The target was a bacterial protein annotated as a putative pterin-4-alpha-carbinolamine dehydratase. Its site was a largely helical surface, with a hydrophobic patch bordered by polar and charged side chains, and the binder set against it was a nanobody.

Here is the target sequence: MLLTEDKIKSALLQLNNWKLLDNRIEKKFVFTDFLESIQFINAVATIAETMQHHPEWSNVYNKVTVTLTTHDAGGITQKDITLAEKMDEIENSI

And here is the starting nanobody: QVQLQESGGGLVQAGSSLRLACAATGSSVSDYNMGWYRQAPGKQRGMVAIIKIGGGTEYADSVKGRFTISRDNAKNTVYLQMNSLKPEDTATYYCHARELIVTGDDIIIYEYWGQGTQVTVSS

Predicted starting complex, target first:
Amino acid sequence: MLLTEDKIKSALLQLNNWKLLDNRIEKKFVFTDFLESIQFINAVATIAETMQHHPEWSNVYNKVTVTLTTHDAGGITQKDITLAEKMDEIENSI
Amino acid sequence: QVQLQESGGGLVQAGSSLRLACAATGSSVSDYNMGWYRQAPGKQRGMVAIIKIGGGTEYADSVKGRFTISRDNAKNTVYLQMNSLKPEDTATYYCHARELIVTGDDIIIYEYWGQGTQVTVSS
């Protein structure tokens, strides 16, 4: 179920540095080095597979750029917000 | 799962140097954020230095510039090099390991502690 723009913006207030870009949310994570980036990716991968909701992402050295959207819905759903919350939690725990 | 054993503590004169070692067994130190904490009598245990999985370091302001944390993955050991020691550095020093475990969609933090090594700095 697609979230309204107002609900997305409210959710973003509770997230850490995520941006709304059209029908998706995006964040660039910056770590100390490559191995910390991989630690983040591996931890997120387990959660994403359990949720059956996977990010579009890229990794360049210590940076991981993440884009979240729900393709089947054509926009942002609660699954995107929940995965973003988990990513922020992992970032703070690393 | 990981077990931590500190060594290298002792009684030294102010201005001296000392190197603490934390030998790990059961798991590789490379899988953990590792750290050193200290506790003086009547005080709460406080962070001294952390070395993250990727090699990033953090230090308490009181030790910055004097202490260096390092990790030797081949020896499965974390070190704390302590230079220019002061009487206020007197404490029991504890090795600490922290791991993030994801099970399902739950994020779980496990912490592991060594038994401590005493550092006493006399005037």

Nothing was measured: every structure and outcome you will meet came from a predictive model. Residues are numbered sequentially along each chain, without an antibody numbering scheme.

At the start, the nanobody's CDR2 lay against target residues Glu36 and Gln39, while CDR3 reached across target residues from Ala43 to Thr50 and from Lys86 to Ser93. Each mutant was made from, and compared with, the best design so far, which I will call the incumbent.

## L100S

We begin in CDR3, where the binder's Leu100 rested against target Ser93. With serine in its place, predicted affinity fell. The model found no reliable pose, so I can only infer that a small, polar side chain gave up useful nonpolar contact.

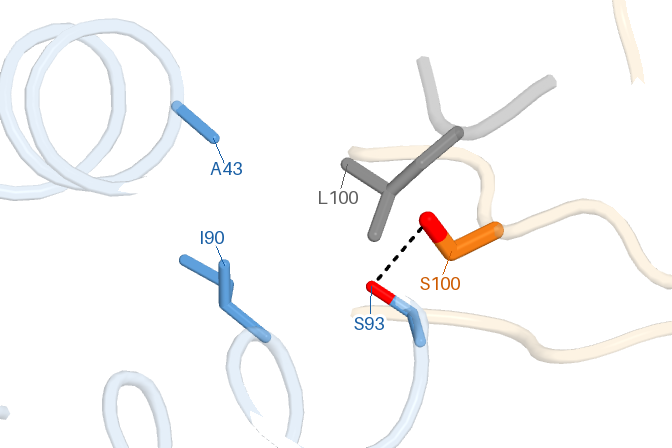
L100S with target Ala43, Ile90 and Ser93; in all close-ups the old side chain is gray, the new one orange and the target's residues blue. Each close-up shows one of several predicted models, with close polar atoms joined by dashes; the text follows the consensus of the predictions, so the two can differ.

## R98K

The binder's Arg98 leaned on target Ser93 and hydrogen-bonded to its backbone. Replacing it with lysine left predicted affinity about the same, and the incumbent stayed. Lysine lost the packing but kept the hydrogen bond, which suggests that another long, positive donor could do the job. Elsewhere, binder Lys52 gained a salt bridge to target Glu36, and binder Asp105 and Ile107 met target Thr50 and Lys86, respectively.

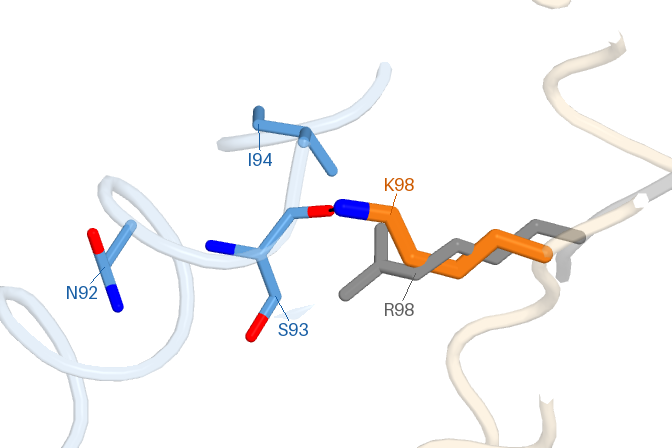
R98K beside target Asn92, Ser93 and Ile94.

## G104T

Gly104 of the binder made a backbone hydrogen bond to target Thr50. The threonine mutant was far less likely to bind, by the model, and could not be placed with confidence. Glycine allows tight turns and close approach, and a branched side chain may have obstructed either.

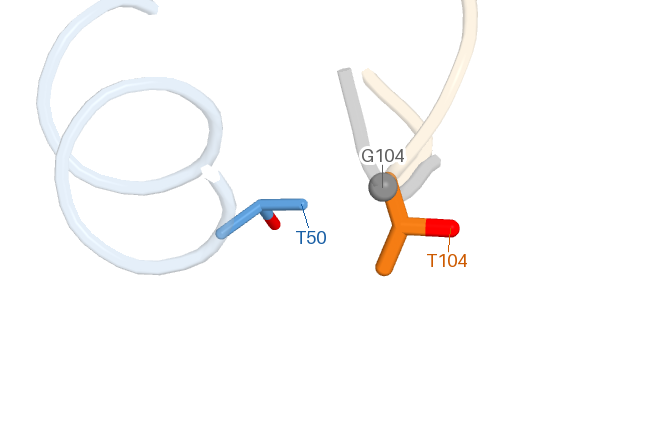
G104T beside target Thr50.

## V102Q

The binder's Val102 sat on target Ala43, Thr46 and Ile47. When it became glutamine, predicted affinity fell sharply. No dependable complex emerged, but a longer side chain ending in a polar amide was probably a poor match for this mostly nonpolar patch.

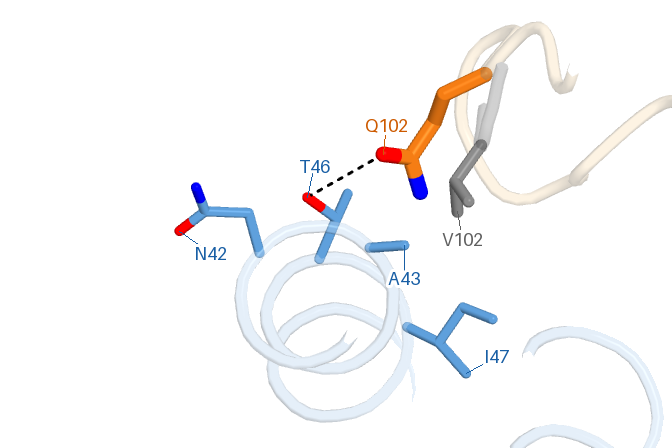
V102Q with target Asn42, Ala43, Thr46 and Ile47.

## G104Y

This mutant put tyrosine in place of the binder's Gly104, whose backbone bonded to target Thr50. The replacement was predicted to weaken binding, and the pose was uncertain. Two differently shaped side chains had now both cost something, so the loop probably needed glycine's smallness or flexibility.

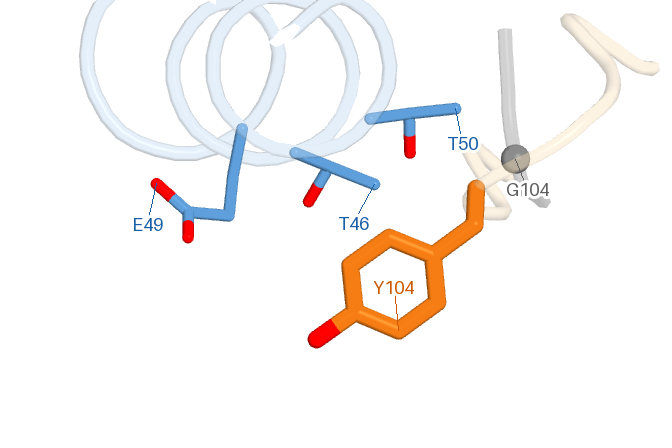
G104Y with target Thr46, Glu49 and Thr50.

## K52N

Over in CDR2, the binder's Lys52 lay against target Glu36. Asparagine here made the nanobody less likely to bind, by the model, so the starting design remained the incumbent. There was no trustworthy pose to inspect, though a short, neutral residue would plausibly lack both the reach and the charge to engage the glutamate.

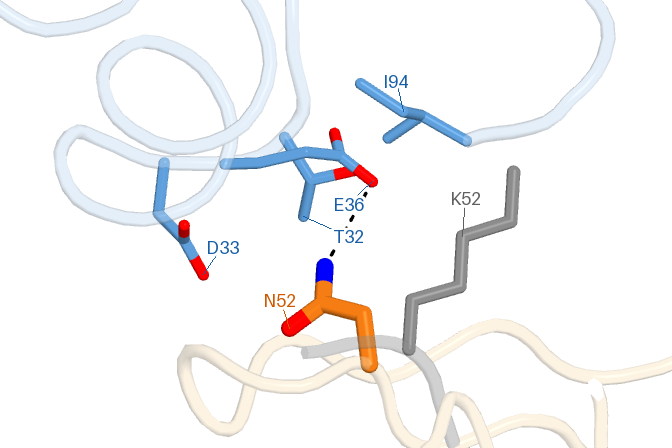
K52N with target Thr32, Asp33, Glu36 and Ile94.

## G54T

The binder's Gly54 only grazed target Asp33, Leu35 and Glu36. With threonine in its place, predicted affinity rose, and G54T became the incumbent.

Thr54 settled against target Leu35, probably supplying nonpolar contact that glycine could not. Binder Lys52 went from simply touching target Glu36 to forming a salt bridge with it, while binder Asp105 reached target Thr50 and binder Ile107 reached target Lys86. Those gains had also appeared with R98K, to no clear benefit, so the Leu35 contact seems the likelier explanation.

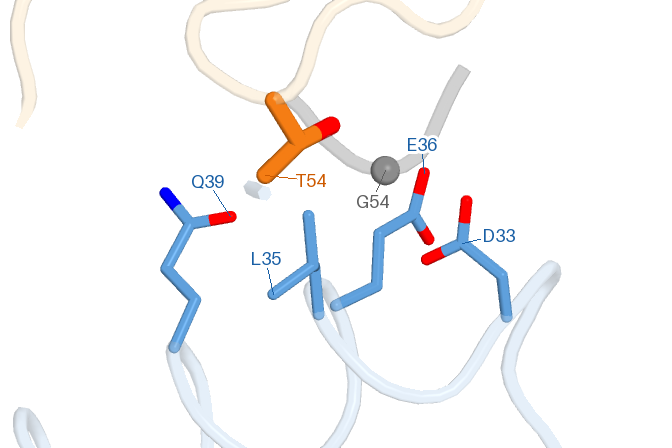
G54T with target Asp33, Leu35, Glu36 and Gln39.

## D105P

The binder's Asp105 now touched target Thr50 and made a backbone hydrogen bond to target Lys86. Exchanging it for proline was predicted to weaken binding. Pro105 kept the bond to Lys86 but lost the Thr50 contact, and neighboring Gly104 lost its own hydrogen bond to Thr50. Proline's ring restricts the backbone, and it may have bent the loop away from that threonine.

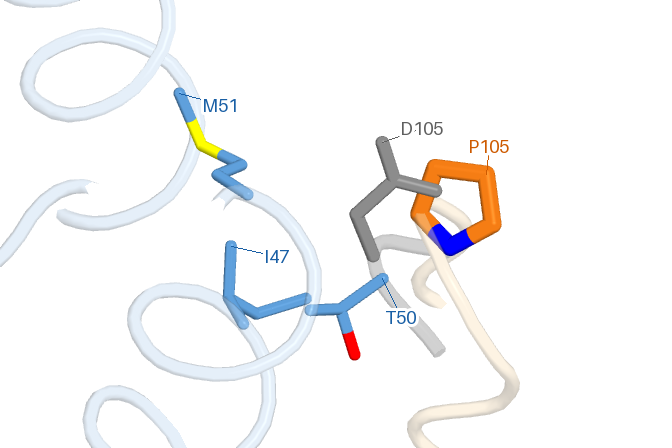
D105P with target Ile47, Thr50 and Met51.

## L100F

In the incumbent, Leu100 just brushed target Ser93 and Ile94. Phenylalanine there was more likely to bind, by the model, and G54T+L100F was carried forward. The ring lay against target Ala43, Ser93 and Ile94, and binder Asp106 gained a salt bridge with target Lys86. The broader nonpolar side chain may have covered the surface better, although the salt bridge could also have contributed.

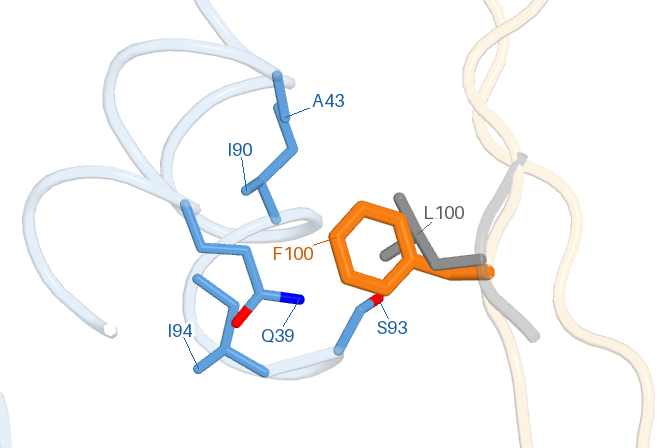
L100F with target Gln39, Ala43, Ile90, Ser93 and Ile94.

## R98L

Next, leucine replaced the binder's Arg98, which was hydrogen-bonded to the backbone of target Ser93. Predicted affinity fell steeply, and the model could not settle on a pose. Unlike lysine, leucine has neither a charge nor a side-chain donor, so losing that bond was the likely cause.

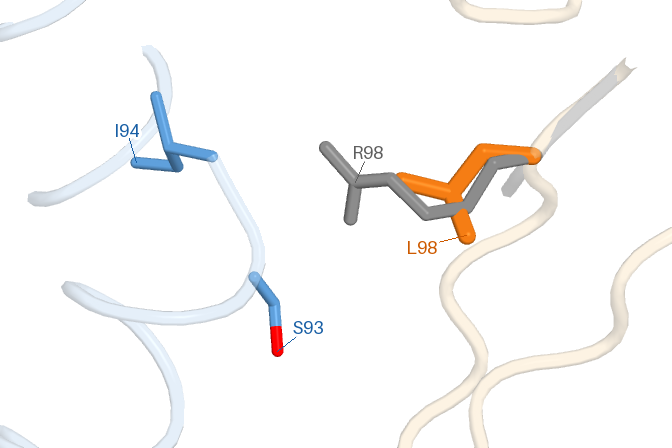
R98L, laid onto the earlier design's pose, with target Ser93 and Ile94.

## D105M

The binder's Asp105, resting on target Thr50 and bonded through its backbone to target Lys86, became methionine. This was predicted to strengthen binding, making G54T+L100F+D105M the incumbent.

Met105 kept the backbone bond and nestled among target Ile47, Thr50, Met51 and Lys86. A flexible, nonpolar chain probably suited that neighborhood better than a carboxylate, which is costly to remove from water. Notice that the gain came even though binder Asp106 lost its salt bridge and binder Ile107 let go of target Ile47 and Lys86.

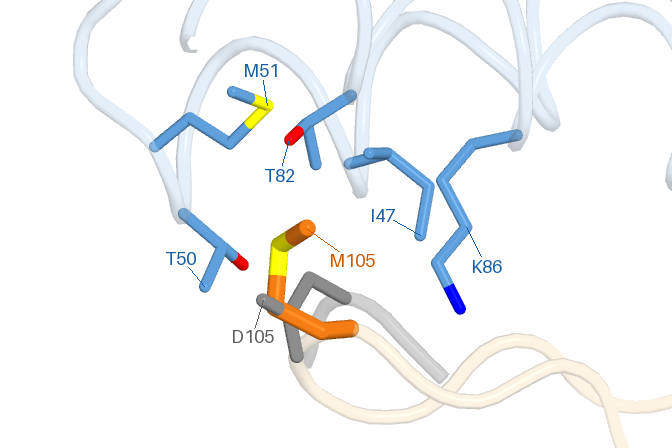
D105M with target Ile47, Thr50, Met51, Thr82 and Lys86.

## R98G

The incumbent's Arg98 both touched target Ser93 and bonded to its backbone. Cutting it back to glycine was predicted to weaken binding greatly. Gly98 held no lasting contact with the target, and a renewed contact between binder Ile107 and target Ile47 did not compensate. Together with the lysine and leucine mutants, this pointed to a need for a long, positive hydrogen-bond donor.

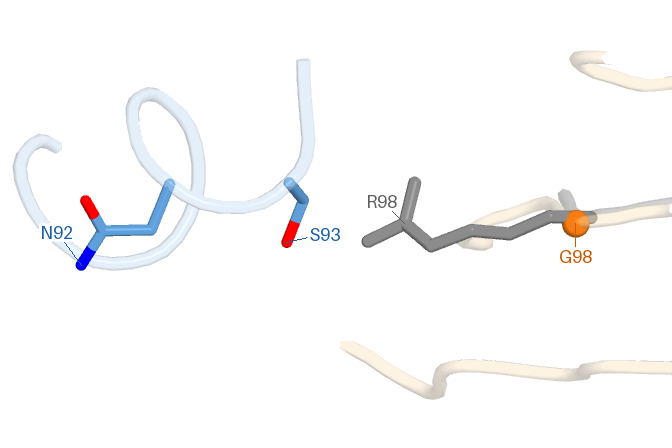
R98G beside target Asn92 and Ser93.

## F100Y

The binder's Phe100 covered target Ala43, Ser93 and Ile94, and tyrosine added a single hydroxyl to its ring. By the model, this mutant was much less likely to bind. Tyr100 kept Ser93 and Ile94 but lost Ala43, while binder Ile107 regained target Ile47. Perhaps the hydroxyl found neither room nor a polar partner near the alanine.

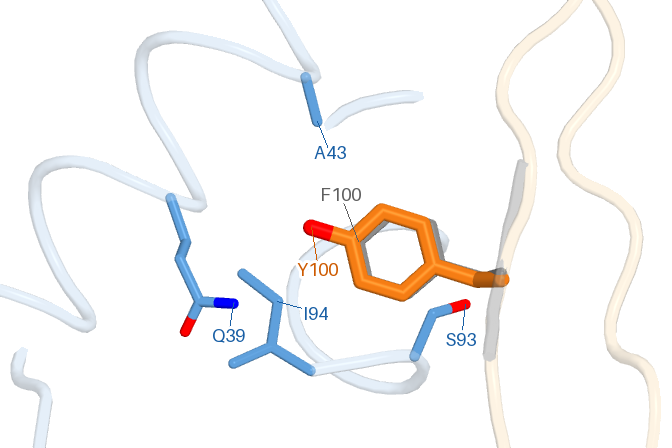
F100Y with target Gln39, Ala43, Ser93 and Ile94.

## F100L

This replacement returned the binder's Phe100, on target Ala43, Ser93 and Ile94, to the original leucine. Predicted affinity hardly moved, and the incumbent kept its phenylalanine. Leu100 touched only Ser93; binder Arg98 stopped packing against that serine, and binder Ile107 picked up target Lys86.

The contacts do not explain why the ring helped earlier yet mattered so little here. Met105 had arrived in between, so the benefit may have depended on the rest of the loop.

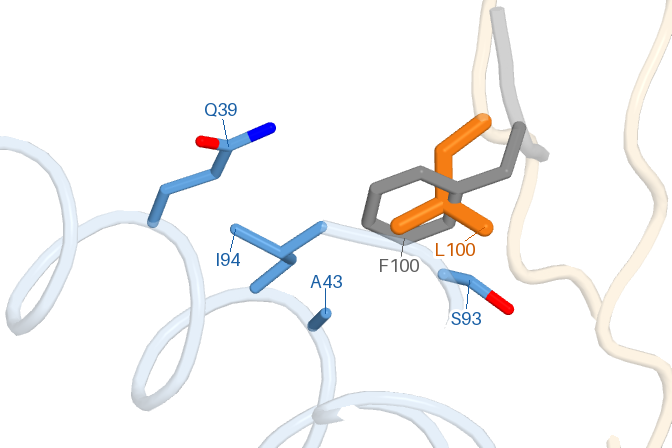
F100L with target Gln39, Ala43, Ser93 and Ile94.

## I107L

The binder's Ile107 lay against target Glu89 and Ile90. With its isomer leucine, predicted affinity fell. Yet Leu107 kept both contacts and added target Ser93, so the contacts offer no explanation. Possibly isoleucine's branching next to the backbone helped hold the loop's shape.

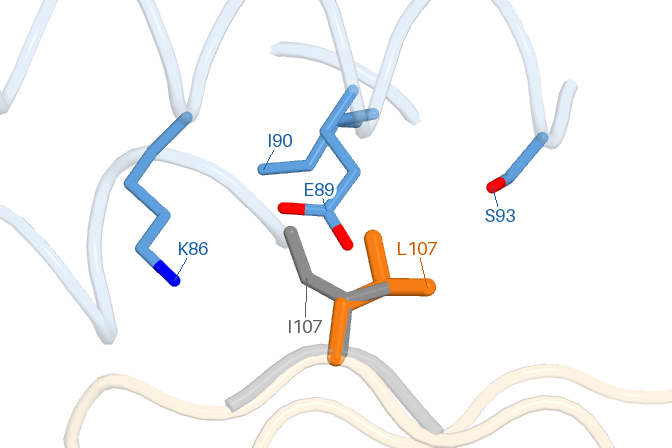
I107L with target Lys86, Glu89, Ile90 and Ser93.

## V102Y

Tyrosine replaced the binder's Val102, seated on target Ala43, Thr46 and Ile47. A large fall in predicted affinity followed, with no convincing pose. Both tyrosine and glutamine are larger and more polar than valine, so this spot probably called for a compact, nonpolar residue.

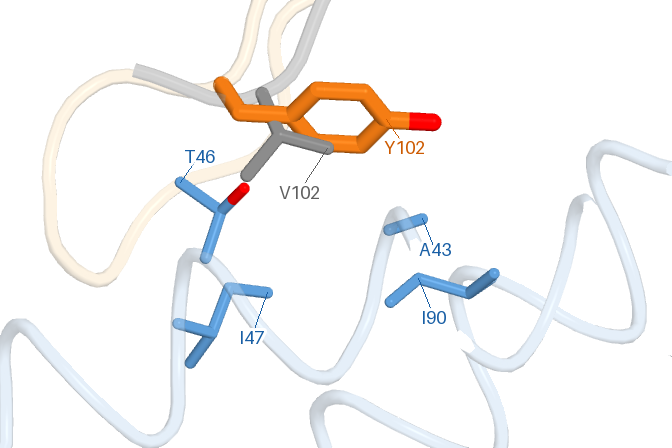
V102Y with target Ala43, Thr46, Ile47 and Ile90.

## What the predictions favor

The best design overall was G54T+L100F+D105M. By the model, it was far more likely to bind than the starting nanobody, and its interface was predicted with confidence.

Here is its sequence: QVQLQESGGGLVQAGSSLRLACAATGSSVSDYNMGWYRQAPGKQRGMVAIIKITGGTEYADSVKGRFTISRDNAKNTVYLQMNSLKPEDTATYYCHAREFIVTGMDIIIYEYWGQGTQVTVSS

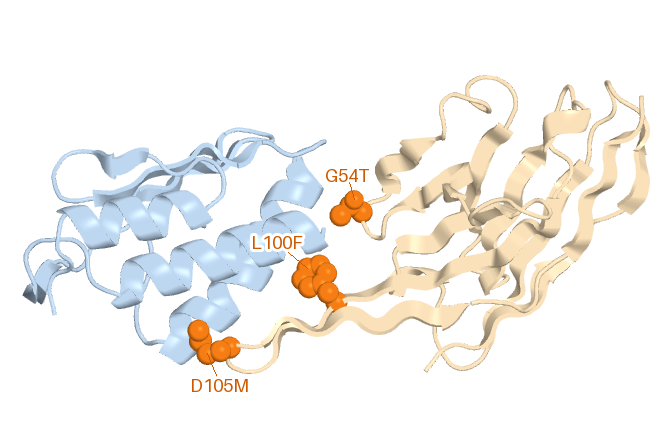
The whole final complex, with the target pale blue, the binder pale orange and the side chains that differ from the start as orange spheres.

So what does this target want from a binder? The predictions favor a nonpolar CDR3 face: compact valine at 102 on target Ala43, Thr46 and Ile47, methionine at 105 reaching toward target Ile47 and Met51, and isoleucine at 107 on target Glu89 and Ile90. At binder position 100 they favor a sizeable hydrophobic residue, with phenylalanine and leucine about equal once Met105 is present.

Around that face, they favor arginine or lysine at binder position 98 to bond with the backbone of target Ser93, and glycine at 104 for its backbone bond to target Thr50. In CDR2, they favor lysine at 52 opposite target Glu36 and threonine at 54 against target Leu35.

They argue against hydroxyl-bearing residues at binder position 100, larger polar ones at 102, a side chain at 104, proline at 105 and leucine at 107, and against giving up the long, positive side chains at 52 and 98.